The target is a DUF6884 domain-containing protein from Haloferacales.

Target sequence: MPSLLVQSCSATKNQVTKPTPAIEVYDGYFFRIIKKAMREGKFRSDLDFCILSAEHGILDPEDEITTYDRRMTAERAAELCGPVSSELQSRHENSDYETIILNLGNVYEMAVDGLSEEETVHVKSIDGDGIGFKGRQLKTLIRSDSLVEEAV

Starting binder sequence: GEEVERLKEYFRRRIEYLKRRARTEELRRAIQNFEYLFEFTLEAVESEEDFFRQYPLVYRVNREVEAEYRREQRRRRQ

A model of the two together, with the target as the first chain:
Amino acid sequence: MPSLLVQSCSATKNQVTKPTPAIEVYDGYFFRIIKKAMREGKFRSDLDFCILSAEHGILDPEDEITTYDRRMTAERAAELCGPVSSELQSRHENSDYETIILNLGNVYEMAVDGLSEEETVHVKSIDGDGIGFKGRQLKTLIRSDSLVEEAV
Amino acid sequence: GEEVERLKEYFRRRIEYLKRRARTEELRRAIQNFEYLFEFTLEAVESEEDFFRQYPLVYRVNREVEAEYRREQRRRRQ
Repeated sequence: MPSLLVQSCSATKNQVTKPTPAIEVYDGYFFRIIKKAMREGKFRSDLDFCILSAEHGILDPEDEITTYDRRMTAERAAELCGPVSSELQSRHENSDYETIILNLGNVYEMAVDGLSEEETVHVKSIDGDGIGFKGRQLKTLIRSDSLVEEAV
Repeated sequence: GEEVERLKEYFRRRIEYLKRRARTEELRRAIQNFEYLFEFTLEAVESEEDFFRQYPLVYRVNREVEAEYRREQRRRRQ
């Protein structure tokens, strides 16, 4: 059964002057964890991935963007809450996700408040008392186990 | 380079030292949080330039650990 990871964008970005896939633009700590799993062929096949951007709302990793300098404020999160919640609800309806997994900064969580109120989907946040703990949990969550390597 | 290798050795030795000295769960959690960040950062960097781009976060989290360690040391003296 598939699940969906929603990762808030990072302040750390590669500087690009032409439209570039979002996954290549974001260069923060959590994105490095995600990209390393993908490069190694270890990213779970039953996990979809999307990005919550202060500028763009929900992005797929292949959506092309340019570098931007918009911070997520409470006001912006409120503006995004309707559209973002609707988009995530639509994705759940199309894919029948077992769980929507959130790895979001505090202010970004306001942009998804609509998911928890009337939904039948399980929504979980990556928990951790610190970025290191959250990163370790993210790494464990997104990677296929070693059984795939042993089956070869 | 050489400076990156010295920083790697410094933090690895510091983590080991702090783990031996820690007596509270608060400090143990702070050390573990830093160790996860630091070790993954090392695992993922592809160049010296890449390491220094990530280093400000590593440094900031390390400072939080060191502050917690000093708080624990002060409490022990009281």

All structures and outcomes here are computed rather than measured, with each effect judged by comparing predicted interfaces.

## Candidate 1: E43→S

When E43→S is introduced into the starting design, predicted binding declines sharply. E43, on the binder's second helix, lies against target K36 and forms a salt bridge with target K139. Serine has neither the charge nor the reach to do the same, which probably explains why the variant cannot be placed reliably on the target. E43 stays.

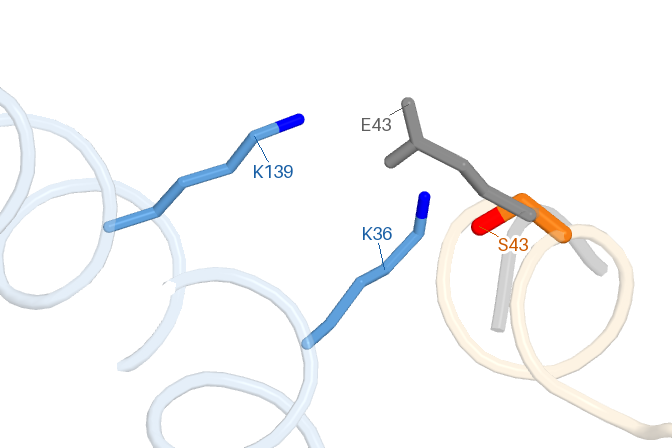
E43→S beside target K36 and K139, with the old side chain gray, the new one orange and target residues blue. The close-ups each come from a single predicted structure, whose polar contacts are dashed; the description keeps to bonds found in a majority of the models.

## Candidate 2: F40→Y

With F40→Y, modelled binding holds steady. F40, also on helix 2, sits among target Y29, R32, I33, K36 and K139. Tyrosine exchanges R32 and K36 for target G135 and R136, while binder A44 gains a backbone hydrogen bond to target R39 and binder L57 loses touch with target I131. The trade looks roughly even, and the substitution is not kept.

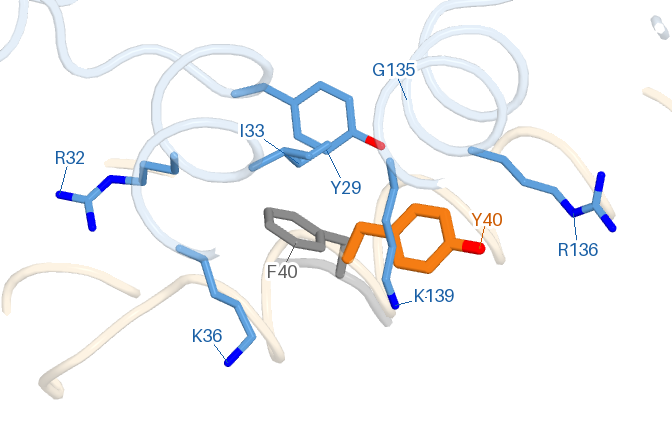
F40→Y among target Y29, R32, I33, K36, G135, R136 and K139.

## Candidate 3: Q54→N

The Q54→N variant's predicted affinity falls steeply. From helix 3, binder Q54 hydrogen-bonds to the backbone of target D27 and rests against target R32. Asparagine offers the same amide on a chain one methylene shorter, yet no convincing complex emerges. The amide likely needs glutamine's length to reach that backbone, and Q54 remains.

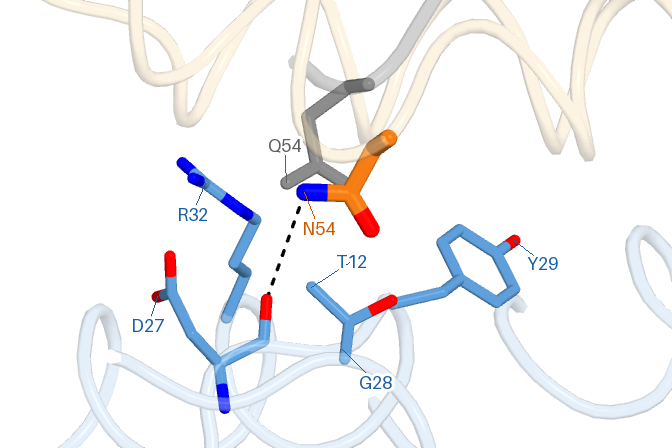
Q54→N near target D27, G28, Y29 and R32.

## Candidate 4: F40→M

As a variant of the starting design, F40→M is predicted to be a stronger binder. Methionine keeps the ring's contacts with target Y29, I33 and K139 and gives up R32 and K36. Elsewhere, binder R53 gains a hydrogen bond to target N14, and binder Q54 gains one to the backbone of target Y29. Against that, binder Y36 loses its hydrogen bond to target R136, and binder E43 its packing against target K36.

A slimmer, flexible side chain may let helix 3 settle more comfortably. This becomes the best design so far.

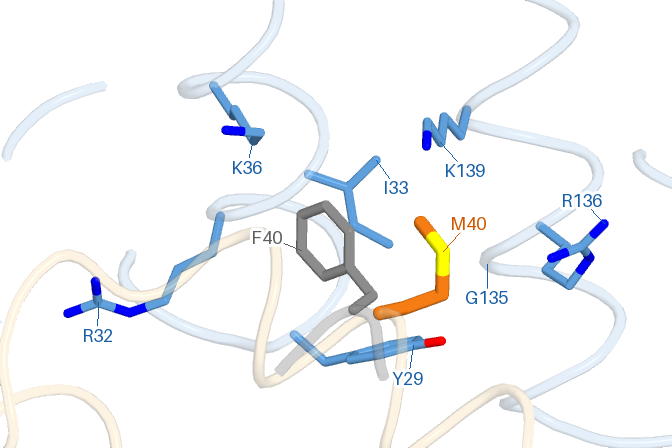
F40→M among target Y29, R32, I33, K36 and K139.

## Candidate 5: R76→L

When R76→L goes into the best design so far, predicted binding is essentially unchanged. Position 76 lies near the end of the binder's third helix, where neither arginine nor leucine makes lasting contact with the target. The design carrying only F40→M remains the reference.

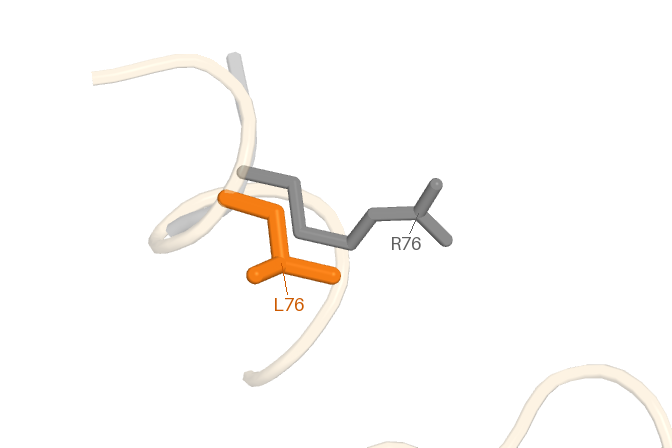
R76→L, with no target residue close enough to draw.

## Candidate 6: L37→K + R53→K

With L37→K + R53→K, modelled binding drops heavily, and the binder finds no dependable placement. Binder L37 normally covers target Y29 and I131, a hydrophobic patch where burying a charge should be costly. Binder R53 touches target T12, hydrogen-bonds to N14 and pairs with D27, a network that lysine may struggle to reproduce. Either substitution could be responsible, and neither is kept.

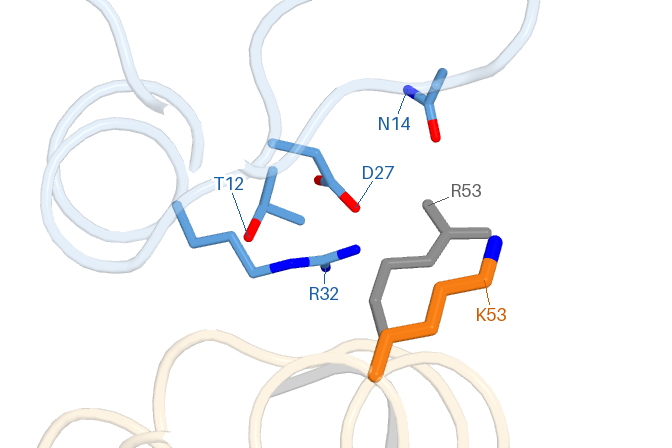
R53→K near target T12, N14, D27 and R32, with the variant laid onto the earlier design's pose.

## Candidate 7: N33→H + E43→D

The computed affinity of the N33→H + E43→D variant is much lower. Binder N33, on helix 2, hydrogen-bonds to the backbone of target I131, G132 and F133, where a target helix begins, while binder E43 pairs with target K139. The variant docks differently, and neither new residue holds a steady contact. Histidine may fit that backbone poorly, and aspartate may fall short of the lysine, but the effects cannot be separated. Both are set aside.

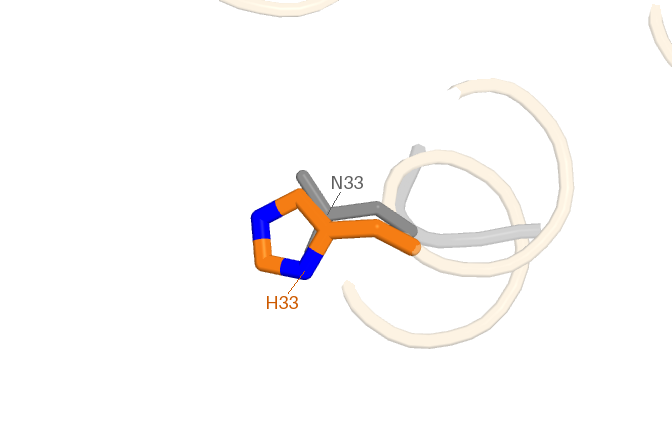
N33→H, with the old binder laid onto the new pose and no target residue close enough to draw.

## Candidate 8: K8→V

As a variant of the best design so far, K8→V is expected to bind about equally well. Neither side chain engages the target from this position on helix 1. Binder R53 swaps its contact with target T12 for a hydrogen bond to the backbone of target K13, with no evident net benefit. K8 stays.

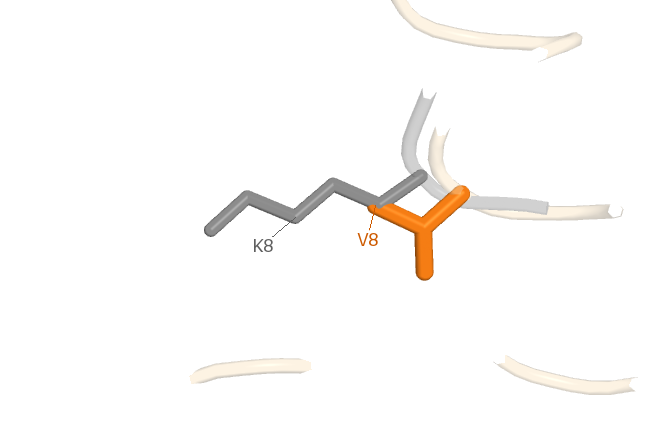
K8→V, with no target residue near enough to show.

## Candidate 9: N33→H + E46→R

When N33→H + E46→R is introduced, predicted binding declines severely, leaving no well-defined complex. Histidine again replaces the amide that grips the target backbone from I131 to F133. Binder E46, in the loop between helices 2 and 3, forms a salt bridge with target R39, so arginine there would bring like charges together. N33→H now features in two large losses, which is suggestive, though it is isolated in neither. The pair is dropped.

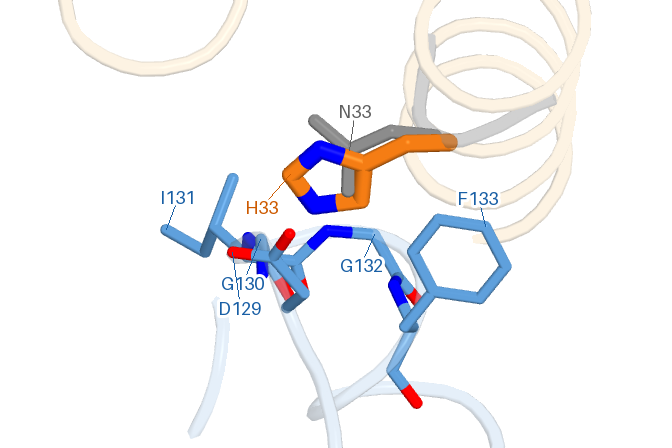
N33→H beside target D129 through F133, with the variant laid onto the earlier design's pose.

## Candidate 10: M40→L + R76→L

With M40→L + R76→L, modelled binding rises. Binder L40 keeps methionine's contacts with target Y29 and I33, and meets G135 and R136 in place of K139. Binder Y36 recovers its hydrogen bond to target R136, binder E43 again lies against target K36, and binder R53 shifts from target T12 to the backbone of K13.

Binder L76 makes no lasting contact, and R76→L alone is neutral, so the gain most likely comes from position 40. Leucine's compact, branched shape may suit the space between the target's helices. Both substitutions are carried forward.

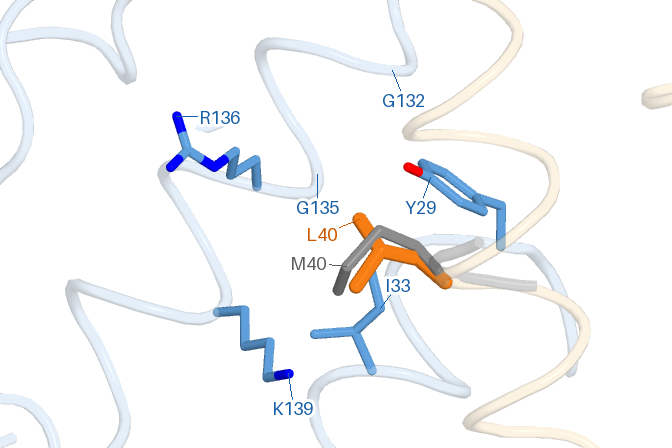
M40→L among target Y29, I33, G135, R136 and K139.

## Candidate 11: A44→E

The A44→E variant's predicted affinity decreases greatly. A44, at the end of binder helix 2, tucks against target R32 and makes a backbone hydrogen bond to target R39. Glutamate forms salt bridges with target K36 and R39, but binder E46 loses its own hold on R39. Binder D50 also stops packing against target R32 and ends up near the like-charged target D27. The new acid seems to compete with an existing arrangement, and A44 stays.

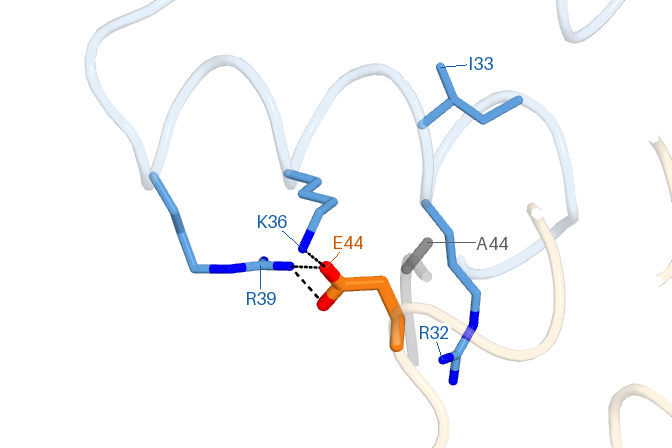
A44→E beside target R32, I33, K36 and R39.

## Candidate 12: R53→F

As a variant of the best design so far, R53→F is a weaker predicted binder. Binder R53, on helix 3, pairs with target D27 and hydrogen-bonds to the backbone of target K13, whereas phenylalanine only leans on target T12. Those polar interactions apparently outweigh the cost of keeping a positive charge near target R32. R53 is retained.

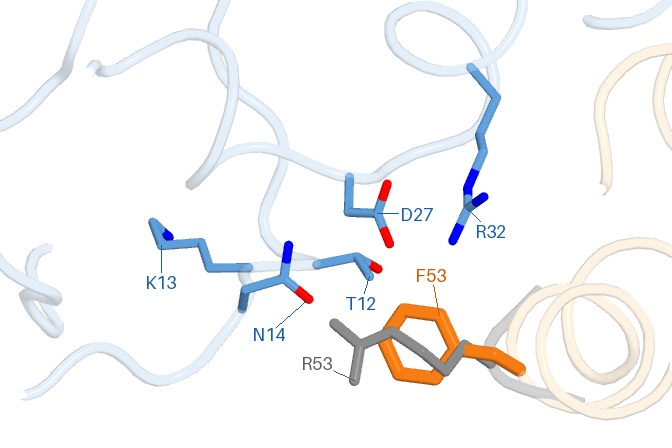
R53→F near target T12, K13, N14, D27 and R32.

## Candidate 13: E46→D + L57→F

When E46→D + L57→F is introduced, computed binding declines sharply. Binder D46 keeps the salt bridge to target R39 but no longer lies along its side chain. On helix 3, binder F57 touches target I131 but loses leucine's contact with target Y29. Binder E43, A44 and R53 also lose contacts with target K36, R39 and K13, respectively. The bulkier ring may be shifting the interface, although this pair alone cannot show that. Neither is kept.

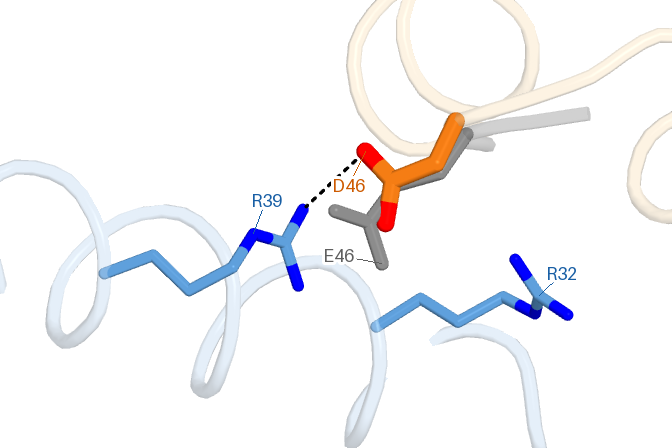
E46→D beside target R32 and R39.

## Candidate 14: L37→A + E46→D

With L37→A + E46→D, modelled binding holds level. Binder A37 only grazes target Y29, I131 and G132, in place of leucine's fuller contact. Binder D46 again keeps the salt bridge to target R39, while binder A44 loses its hydrogen bond to that residue. Leucine's bulk at 37 thus seems dispensable, and the tolerance of aspartate here points to L57→F as the likelier cause of the previous loss. The best design so far is unchanged.

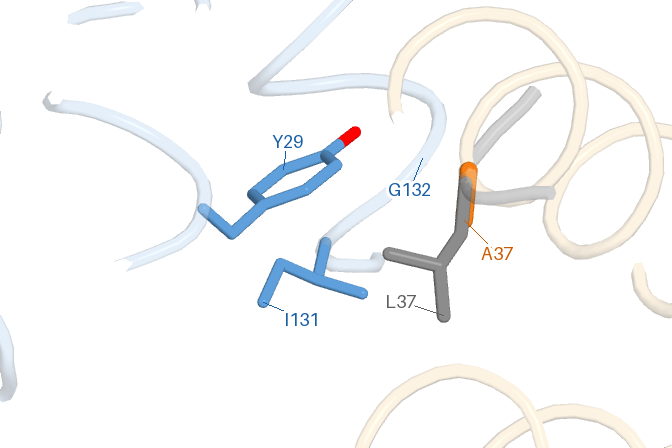
L37→A facing target Y29, I131 and G132.

## Candidate 15: L37→P

The L37→P variant's expected affinity is far lower, and no trustworthy docking arrangement appears. Since alanine is tolerated here, reduced contact with target Y29 and I131 is unlikely to be the whole story. Proline lacks the backbone NH needed for helical hydrogen bonding and probably distorts helix 2, which supplies much of the binding surface. L37 stays.

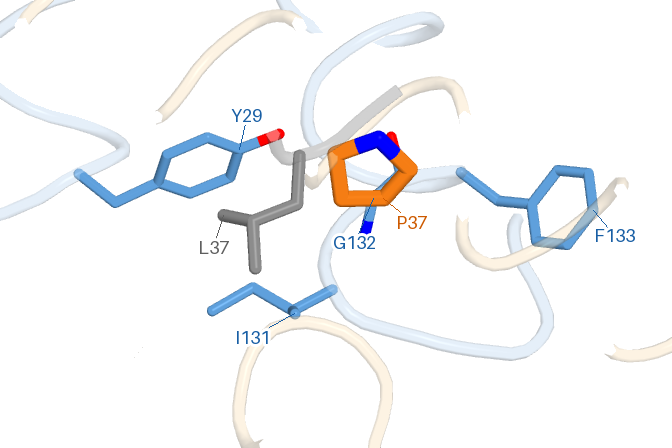
L37→P near target Y29, I131, G132 and F133, with the variant laid onto the earlier design's pose.

## Candidate 16: L40→F

As a variant of the best design so far, L40→F is predicted to bind much more weakly. The restored phenylalanine still meets target Y29, G135 and R136, and adds K139, but loses leucine's contact with target I33. That modest change hardly explains so large a drop. The direction does agree with the earlier candidates, suggesting that this site accommodates aliphatic chains better than rings. L40 is retained.

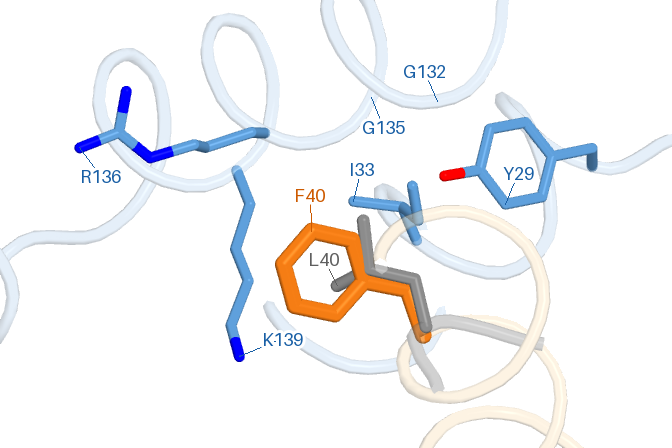
L40→F among target Y29, I33, G135, R136 and K139.

## Candidate 17: E46→Y

When E46→Y is introduced, predicted binding declines. Tyrosine still lies against target R39, but offers a hydrogen bond where glutamate makes a salt bridge. Binder A44 and R53 lose their hydrogen bonds to target R39 and K13, and binder D50 loses packing against target R32 while nearing target D27. A negative charge seems the better partner for that arginine beside the binder's loop, and E46 remains.

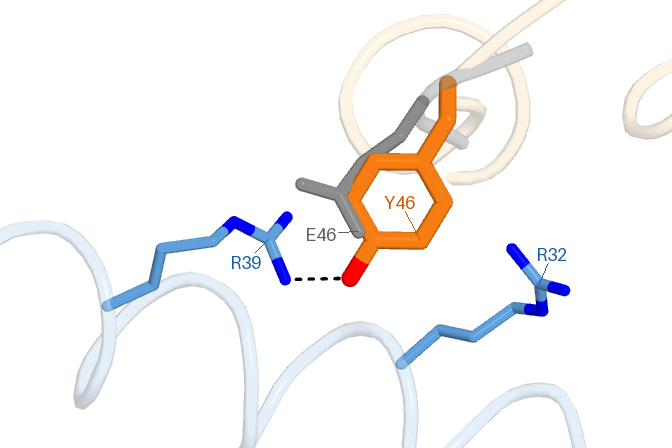
E46→Y beside target R32 and R39.

## Candidate 18: N33→Y + Q54→R

With N33→Y + Q54→R, modelled binding drops steeply, and the binder's position becomes uncertain. Both original amides hydrogen-bond to target backbone, binder N33 at I131 to F133 and binder Q54 at D27. Such bonds demand close geometry, which larger side chains probably cannot meet, though each substitution's share is unknown. Both are discarded.

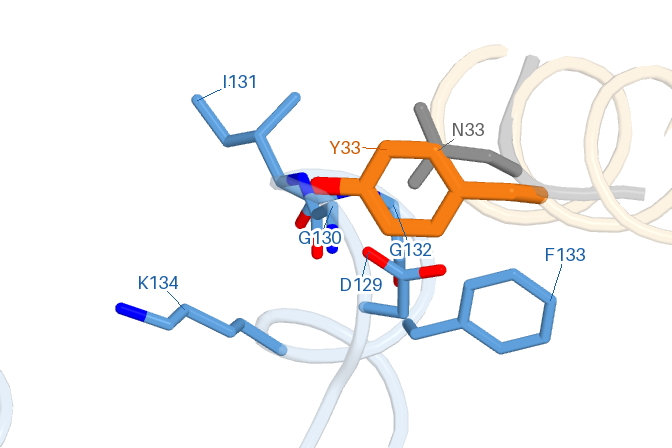
N33→Y beside target D129 through K134, with the variant laid onto the earlier design's pose.

## Candidate 19: Y17→W

The Y17→W variant's predicted affinity increases. Position 17 is on binder helix 1, and neither ring makes sustained contact with the target, so the contacts do not explain the gain. An indirect effect on the binder's own fold is possible. The substitution is kept.

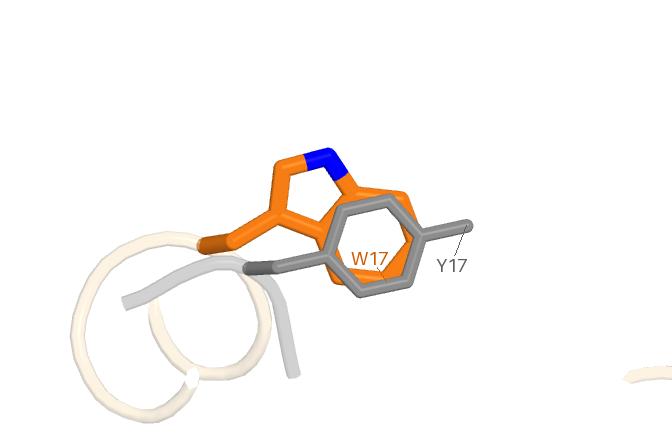
Y17→W, with no target residue close enough to draw.

## The resulting design

The best design overall carries Y17→W + F40→L + R76→L. It is predicted to bind far better than the starting design, with a confidently modelled interface.

Final binder sequence: GEEVERLKEYFRRRIEWLKRRARTEELRRAIQNFEYLFELTLEAVESEEDFFRQYPLVYRVNREVEAEYRREQRRLRQ

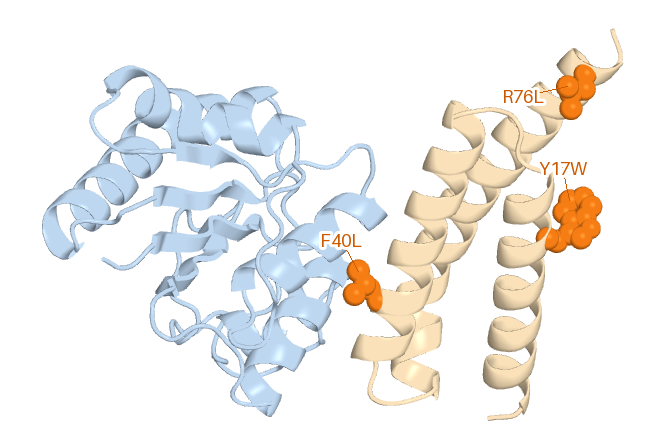
The whole final complex, with the target pale blue, the binder pale orange and side chains that differ from the start as orange spheres.

## What this target wants from a binder

The predictions favor an aliphatic center against target Y29, I33 and I131. At binder position 40, leucine does best, followed by methionine and then the aromatic residues. Leucine also suits binder positions 37 and 57, although alanine appears acceptable at 37.

Around that center, they favor amides that reach the target's backbone: asparagine at binder position 33, which is only varied alongside other substitutions, and glutamine at 54. Binder Q32 and Y36 rest against target F133, and binder R29 pairs with target D129, but these positions are untested.

The charged rim is best matched by binder E43 against target K139, an acid at binder position 46 against target R39, and binder R53 against target D27. Binder D50, also untested, pairs with target R32. Away from the interface, tryptophan is preferred to tyrosine at binder position 17.

The predictions argue against shortening binder residues 43 or 54, placing proline at 37, and putting rings at 40, 46 or 53, and probably at 33 or 57. They also favor alanine over glutamate at 44, where new salt bridges appear to come at the expense of a neighbor's.